# Design review: a minibinder for a SpoIID/LytB domain protein

The target was the sporulation stage II protein D amidase enhancer LytB N-terminal domain-containing protein from the Patescibacteria group.

Target sequence: MKTLIVAARTYAYYYIKQGGKYGTDELYQLDNTPSCQLYKGYGREALASDIVRAVTETKGEIITYNGQAIVAAYSSGAPEVYTDGTRSACSVWSGKYCQTGFEYLSGGIKDPAGAPYTRTTCGADNHCAGMSAAGGRQLINNGKNYKEVLMYYYKGTLIGKAY

Starting binder sequence: MSREELKREFAAFMAEYKADAAEFVKAAQEAKKNPTPETKKEYLKKGEELIESGLYLRFFIMFILNN

A model of the two together, with the target as the first chain:
Amino acid sequence: MKTLIVAARTYAYYYIKQGGKYGTDELYQLDNTPSCQLYKGYGREALASDIVRAVTETKGEIITYNGQAIVAAYSSGAPEVYTDGTRSACSVWSGKYCQTGFEYLSGGIKDPAGAPYTRTTCGADNHCAGMSAAGGRQLINNGKNYKEVLMYYYKGTLIGKAY
Amino acid sequence: MSREELKREFAAFMAEYKADAAEFVKAAQEAKKNPTPETKKEYLKKGEELIESGLYLRFFIMFILNN
């Protein structure tokens, strides 16, 4: 849960730092980031208190690359991510994110064996760029903490507090 | 958790989110109209507050209400 919370916070923080390039209504719509990144199968046993604790305990934590908040893309993942690795954001978003400063989205990051997939293919509603939620969950099950999972998928990044 | 408890928790998260959203909109408009270090700082502060209330609401919807 903390893994997804920190990624979602980082994504929102990135766009707030851009001075609201998408407008104030778009910032509200960024709180609906799941439409751009799929939240699948996570935490069916979660309690409201678990959500409150996870958000509170990670308050202000973001993922940085060269001192800047990242575009923390993520998806459900699919068996392809075990075999071929994550897709590059450059490819998924038609040349966006191909430039210097987005190396953490270059793709090729393989999921661990046994990742609990809820999707079978990468596609329009499961882009497979950035962090694999299924792969991240399996890393947690294998004993990694949430920071280790984030830095595994977003290579060259650090976890820090923006506030 | 009972249905009534879920409705009360959802309403509380929604109310906090809506209040923070209103404050963020005001701060964003002021920073656009009058871009000073002070208005930009307030914009960022209100944005950070909105991020936190938005996370509570979004993850409550995703993991509690949509099960």

All structures and changes in binding described here were computed by a model that assessed each variant's interface, and none was measured.

## 1. I61V

Binder Ile61, in helix 2, had no stable contact with the target. With I61V, predicted affinity was essentially unchanged, and the starting design remained the parent. Valine made no contact either, so the deleted methyl group probably contributed little.

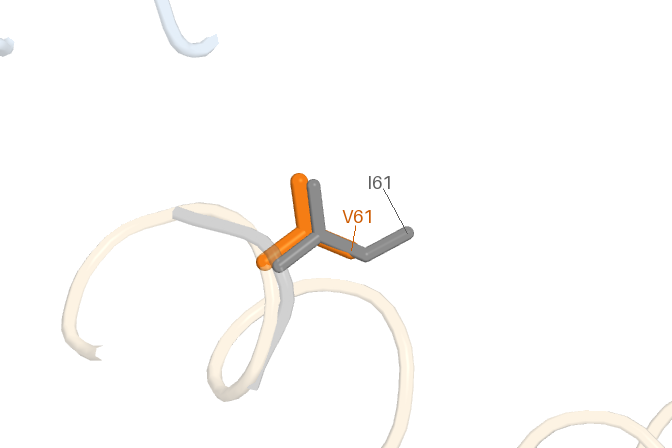
I61V, with the old side chain gray and the new one orange; target residues, blue in close-ups, are too distant to appear here. These views use one predicted model apiece and draw its polar contacts as dashes; a bond that most other predictions lack is treated as absent in the text.

## 2. F13E, A21D, L55Q

Binder Phe13 rested on target Val52, binder Ala21 had no partner, and binder Leu55 lay against target Ala8, Arg9 and Val55. The predicted effect of F13E, A21D and L55Q was strongly negative, and the parent was kept. The variant could not be placed reliably on the target. Making two hydrophobic contact residues polar was a likely cause, though no change was isolated.

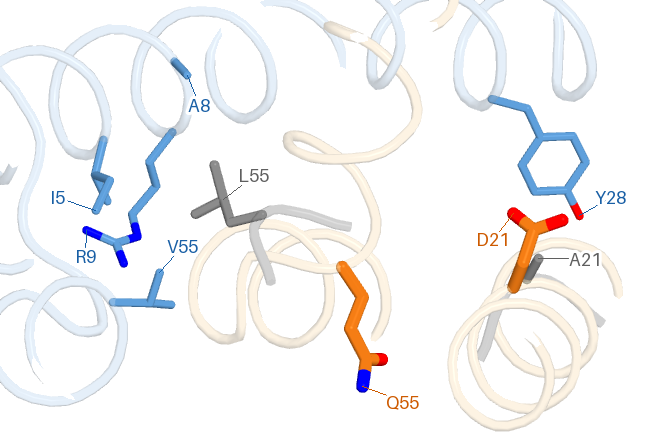
L55Q and A21D overlaid on the parent's pose, with target Ile5, Ala8, Arg9, Tyr28 and Val55.

## 3. E52Q, I64Y, N67F

Binder Glu52 formed a salt bridge with target Arg9, touched Lys59 and hydrogen-bonded to Tyr163. Binder Ile64 contacted target Leu47, Ala48 and Ile51, while binder Asn67 grazed target Arg44. With E52Q, I64Y and N67F, the variant was predicted to bind far more weakly and was dropped.

The glutamine hydrogen-bonded to target Arg9 and Tyr163, the tyrosine bonded to the backbone of Ala46, Leu47 and Ala48, and the phenylalanine brushed Ser35. Binder Tyr56 lost its hydrogen bond to target Thr56. The missing salt bridge or the extra bulk at position 64 may have outweighed the new bonds.

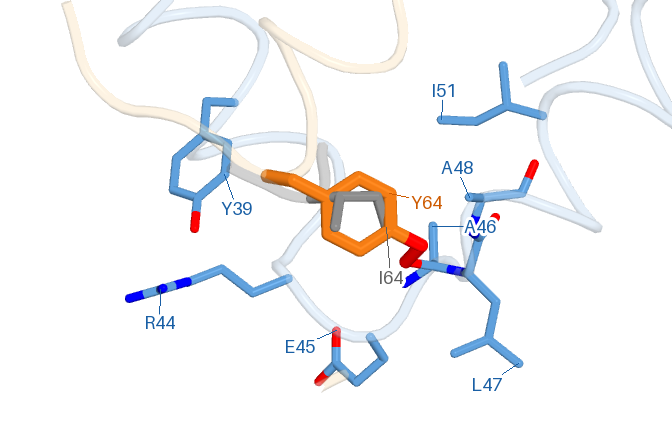
I64Y beside target Ala46, Leu47, Ala48 and Ile51.

## 4. I64V

I64V shortened the binder side chain that met target Leu47, Ala48 and Ile51. Predicted affinity was higher, and this variant became the parent. Valine retained only the Leu47 contact, so the contacts did not explain the gain. A smaller residue may have let the end of helix 2 settle more comfortably.

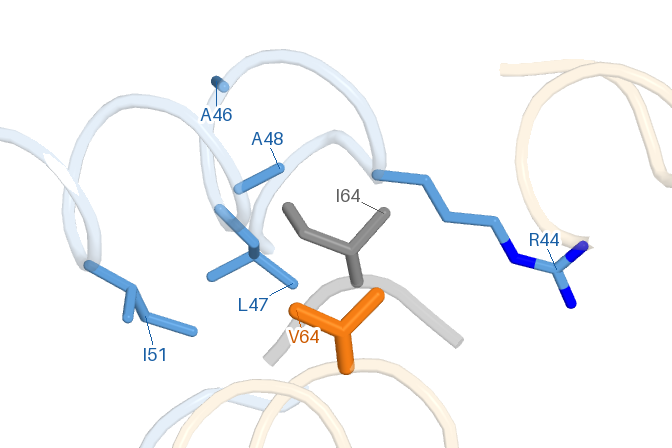
I64V with target Arg44, Ala46, Leu47, Ala48 and Ile51.

## 5. L50W

Binder Leu50 touched target Leu27, and its backbone hydrogen-bonded to target Tyr28. The predicted effect of L50W was neutral, so the parent stayed. Tryptophan still met Leu27, but the hydrogen bond disappeared, as did a contact between binder Phe24 and target Thr24. The site apparently tolerated a large ring without benefiting from it.

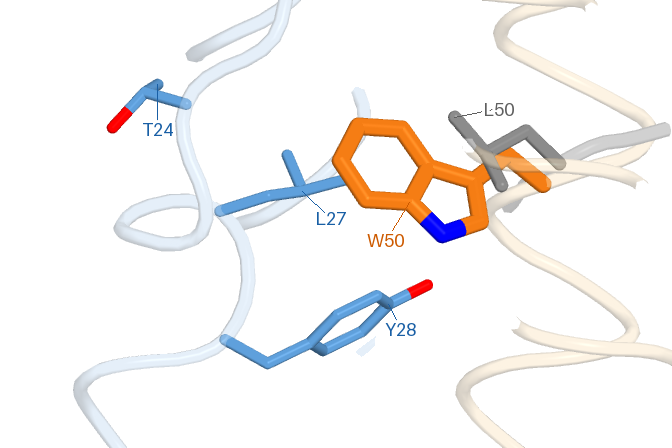
L50W near target Thr24, Leu27 and Tyr28.

## 6. L6V, E52K, Y56E

Binder Leu6 made no lasting contact, binder Glu52 paired with target Arg9 beside Lys59 and Tyr163, and binder Tyr56 engaged target Val52, Val55 and Thr56. Together, L6V, E52K and Y56E were expected to reduce affinity sharply and were discarded. No dependable binding pose emerged. Plausibly, the lysine was repelled by target Arg9 and Lys59, while the new glutamate brought a charge to a nonpolar patch.

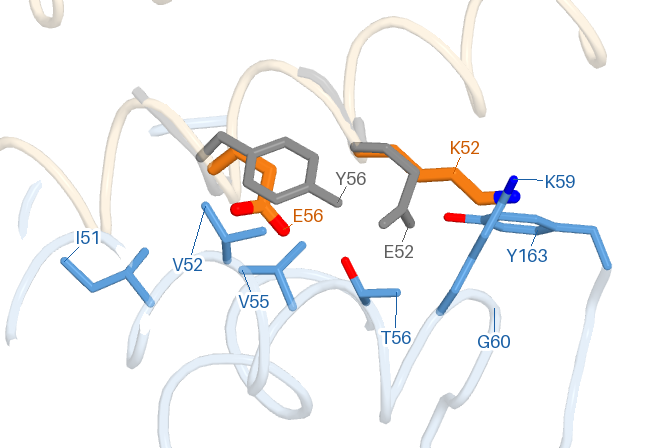
E52K and Y56E overlaid on the parent's pose, with target Val52, Val55, Thr56, Lys59 and Tyr163.

## 7. Y56L

Y56L replaced the binder tyrosine that lay on target Val52 and Val55 and hydrogen-bonded to Thr56. The variant was predicted to bind more tightly and became the parent. Leucine gave up the hydrogen bond, kept both valines and reached target Ile51, while binder Phe24 lost contact with target Thr24. An aliphatic side chain seemed to fit this hydrophobic patch well enough to make the polar bond dispensable.

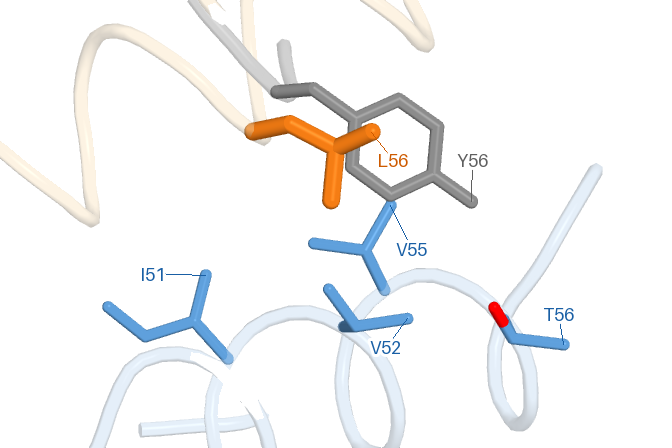
Y56L facing target Ile51, Val52, Val55 and Thr56.

## 8. R58E

Binder Arg58 only skimmed target Ala8 and Ser35. Reversing its charge with R58E lowered predicted affinity, and the change was not kept. Glutamate lightly touched target Leu30, the binder shifted, and binder Tyr43 lost both its hydrogen bond to the backbone of target Gly19 and its contact with Tyr22. Despite its faint contacts, the arginine may have helped orient the helix.

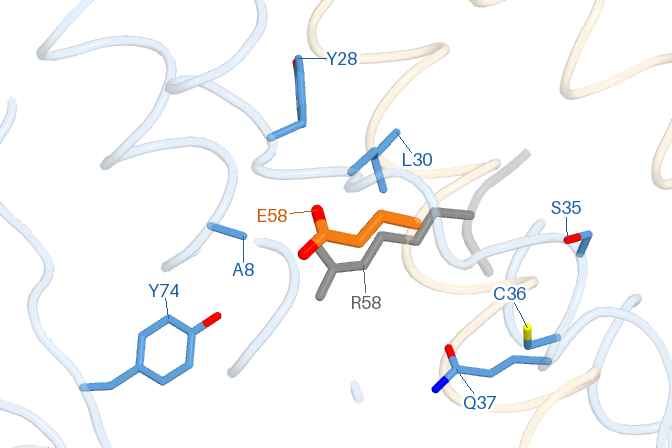
R58E among target Ala8, Tyr28, Leu30, Ser35 and Cys36.

## 9. L56F

L56F put a ring where binder Leu56 met target Ile51, Val52 and Val55. The predicted effect was negative, and leucine was retained.

Phenylalanine kept the valines but lost Ile51. Elsewhere, binder Ile51 and Leu55 gained contacts with target Tyr28, and binder Met62 with target Cys36, while binder Tyr43 let go of target Gly19. Since both phenylalanine and tyrosine trailed leucine, the bulky, flat ring was a likelier problem than tyrosine's hydroxyl.

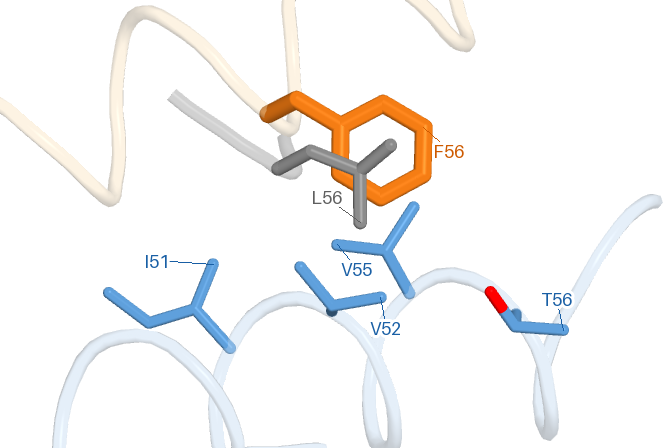
L56F facing target Ile51, Val52, Val55 and Thr56.

## 10. L6W, K40W, L56Y

Binder Leu6 and Lys40 had no stable partners, whereas binder Leu56 sat on target Ile51, Val52 and Val55. Predicted affinity was much lower with L6W, K40W and L56Y, and the parent stood.

Binder Trp6 made no contact, and binder Trp40 grazed target Ile16, Lys17 and Gly19. The tyrosine regained its bond to target Thr56 but missed Ile51, and binder Tyr43 lost its bond to target Gly19 and its contact with Tyr22. Undoing Y56L probably accounted for part of the decline, and Trp40 may have disturbed nearby Tyr43.

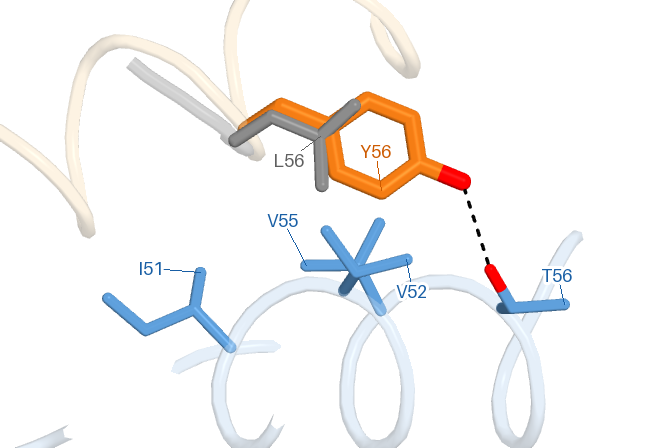
L56Y with target Ile51, Val52, Val55 and Thr56.

## 11. Q29W

Q29W altered a helix 1 residue with no persistent target contact. The variant was predicted to bind about as tightly as the parent and was not adopted. Tryptophan also found no partner, which likely explained the result. Binder Arg58 gained a hydrogen bond to the backbone of target Tyr28, without evident benefit.

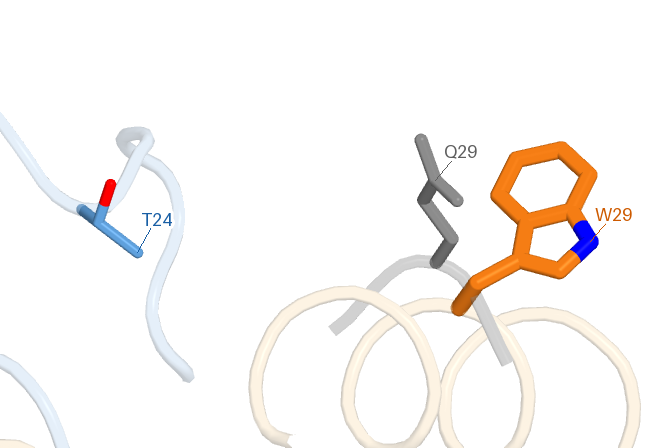
Q29W with target Thr24.

## 12. F59Y

Binder Phe59 nestled among target Leu4, Ile5, Ala8 and Ile51. Adding a hydroxyl through F59Y was expected to reduce affinity, so phenylalanine stayed. Tyrosine hydrogen-bonded to the backbone of target Leu4 but lost Ala8, and binder Tyr43 no longer packed against target Gly19 and Tyr22. The new bond probably did not repay the cost of fitting a polar group into this nonpolar site.

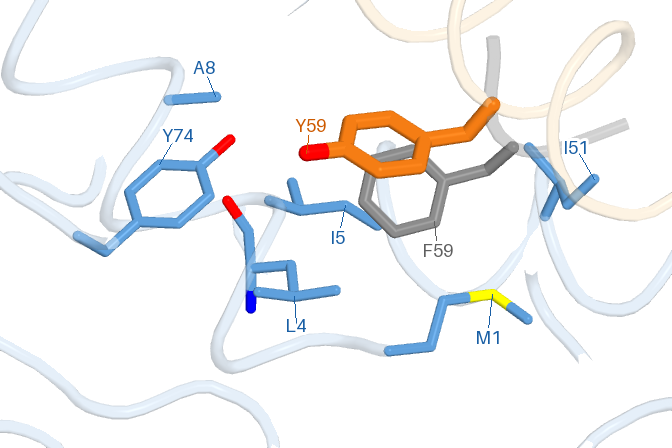
F59Y among target Met1, Leu4, Ile5, Ala8 and Ile51.

## 13. A21K, L56I, L65Y

Binder Ala21 and Leu65 lacked stable contacts, and binder Leu56 touched target Ile51, Val52 and Val55. The predicted effect of A21K, L56I and L65Y was positive, and all three passed into the new parent.

Isoleucine touched only target Val55, and neither the lysine nor the tyrosine engaged the target. Binder Tyr43 lost target Tyr22, and binder Phe63 lost target Met1 and Tyr42. These contacts did not account for the gain, and no single change could be credited.

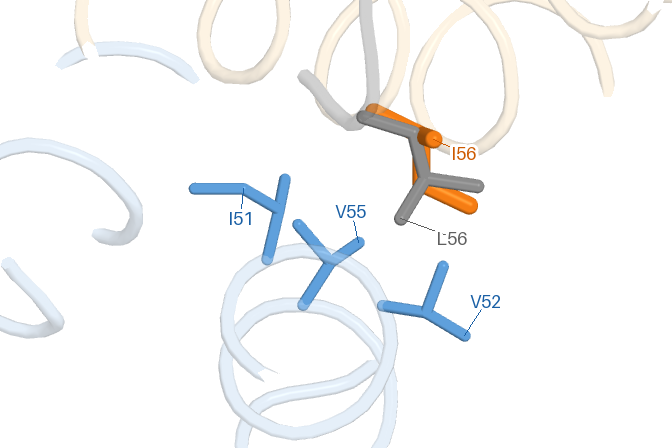
L56I beside target Ile51, Val52 and Val55.

## 14. F13K, L50F, E52F

Binder Phe13 contacted target Val52, binder Leu50 met target Leu27, and binder Glu52 engaged target Arg9, Lys59 and Tyr163. The variant carrying F13K, L50F and E52F was predicted to bind much more weakly and was set aside.

The lysine had no partner, binder Phe50 kept Leu27, and binder Phe52 touched only target Val55. Binder Ile56 and Phe63 picked up target Val52 and Met1, respectively. Because position 50 had tolerated tryptophan, losing the glutamate's polar network or the ring at position 13 was the more probable cause.

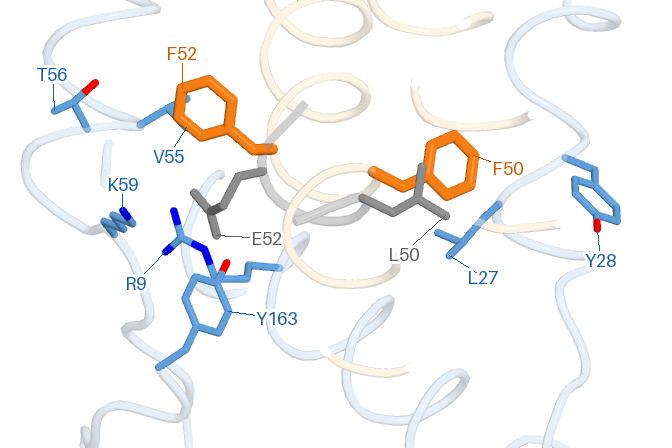
E52F and L50F with target Arg9, Leu27, Val55, Lys59 and Tyr163.

## 15. K21D, L55E, V64L

Binder Lys21 had no partner, binder Leu55 lay on target Ala8, Arg9 and Val55, and binder Val64 by now touched target Ala46, Leu47 and Ile51. K21D, L55E and V64L cut predicted affinity steeply and were rejected. The variant's position on the target was uncertain. As in variant 2, a polar residue at position 55 was suspect, even with target Arg9 nearby, although both variants also carried binder Asp21 and another change.

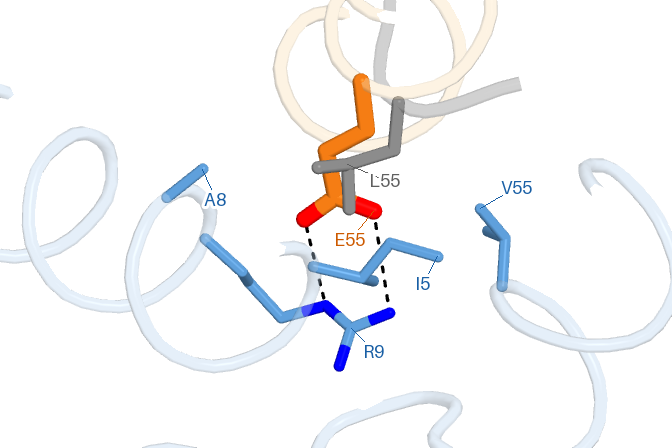
L55E with target Ile5, Ala8, Arg9 and Val55.

## 16. F13Q, F24A, L50G

Binder Phe13, Phe24 and Leu50 rested on target Val52, Thr24 and Leu27, respectively. F13Q, F24A and L50G had a large negative predicted effect, and the parent was kept. None of the replacements held a target contact. Lost hydrophobic packing was the likely reason, and glycine may also have destabilized helix 2.

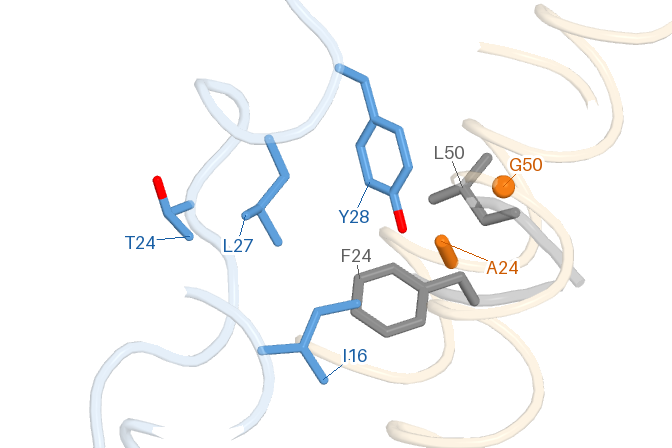
F24A and L50G with target Ile16, Thr24, Leu27 and Tyr28.

## 17. Y17F

Y17F removed the hydroxyl from binder Tyr17, which leaned on target Tyr28. Affinity was expected to stay about the same, and tyrosine was retained. Phenylalanine preserved the contact, suggesting that the ring alone sufficed for it.

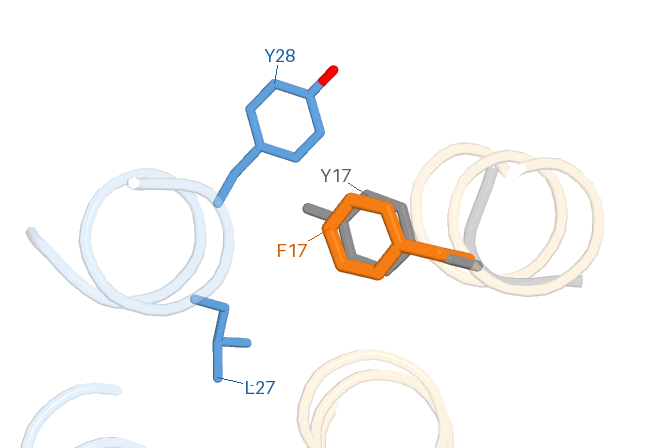
Y17F near target Leu27 and Tyr28.

## The final design and what the target favors

Variant 13 was the best design overall and was predicted to bind far more tightly than the start, from which it differed by A21K, Y56I, I64V and L65Y.

Final binder sequence: MSREELKREFAAFMAEYKADKAEFVKAAQEAKKNPTPETKKEYLKKGEELIESGLILRFFIMFVYNN

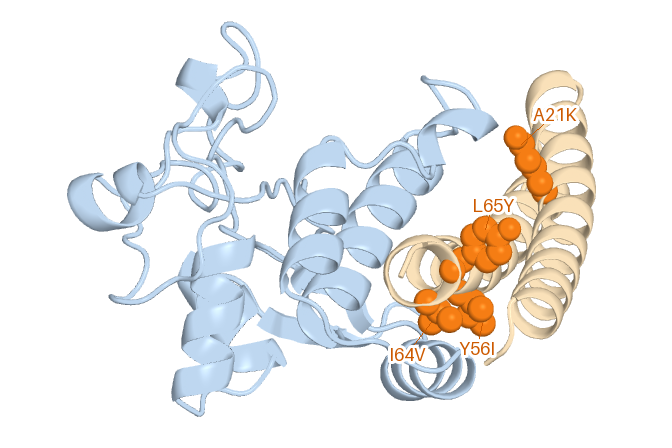
The final complex, with the target pale blue, the binder pale orange and side chains that differ from the start as orange spheres.

Helix 2 carried most of the modelled interface. The predictions favored glutamate at binder position 52, facing target Arg9, Lys59 and Tyr163, and leucine at binder position 55, although both were only changed in combinations. Single changes gave firmer guidance for the binder: aliphatic over aromatic at 56, arginine over glutamate at 58, phenylalanine over tyrosine at 59, and valine over isoleucine at 64. Binder Tyr43 and Ile51 held the region around target Ile16 but were never varied.

Binder Phe13, Tyr17, Phe24 and Leu50 supplied further packing, with phenylalanine tolerated at 17 and tryptophan at 50. Overall, the predictions favored compact hydrophobic contacts around an intact salt bridge. They weighed against making those contacts polar, trimming several away at once, or accepting a poorer fit in exchange for a hydrogen bond.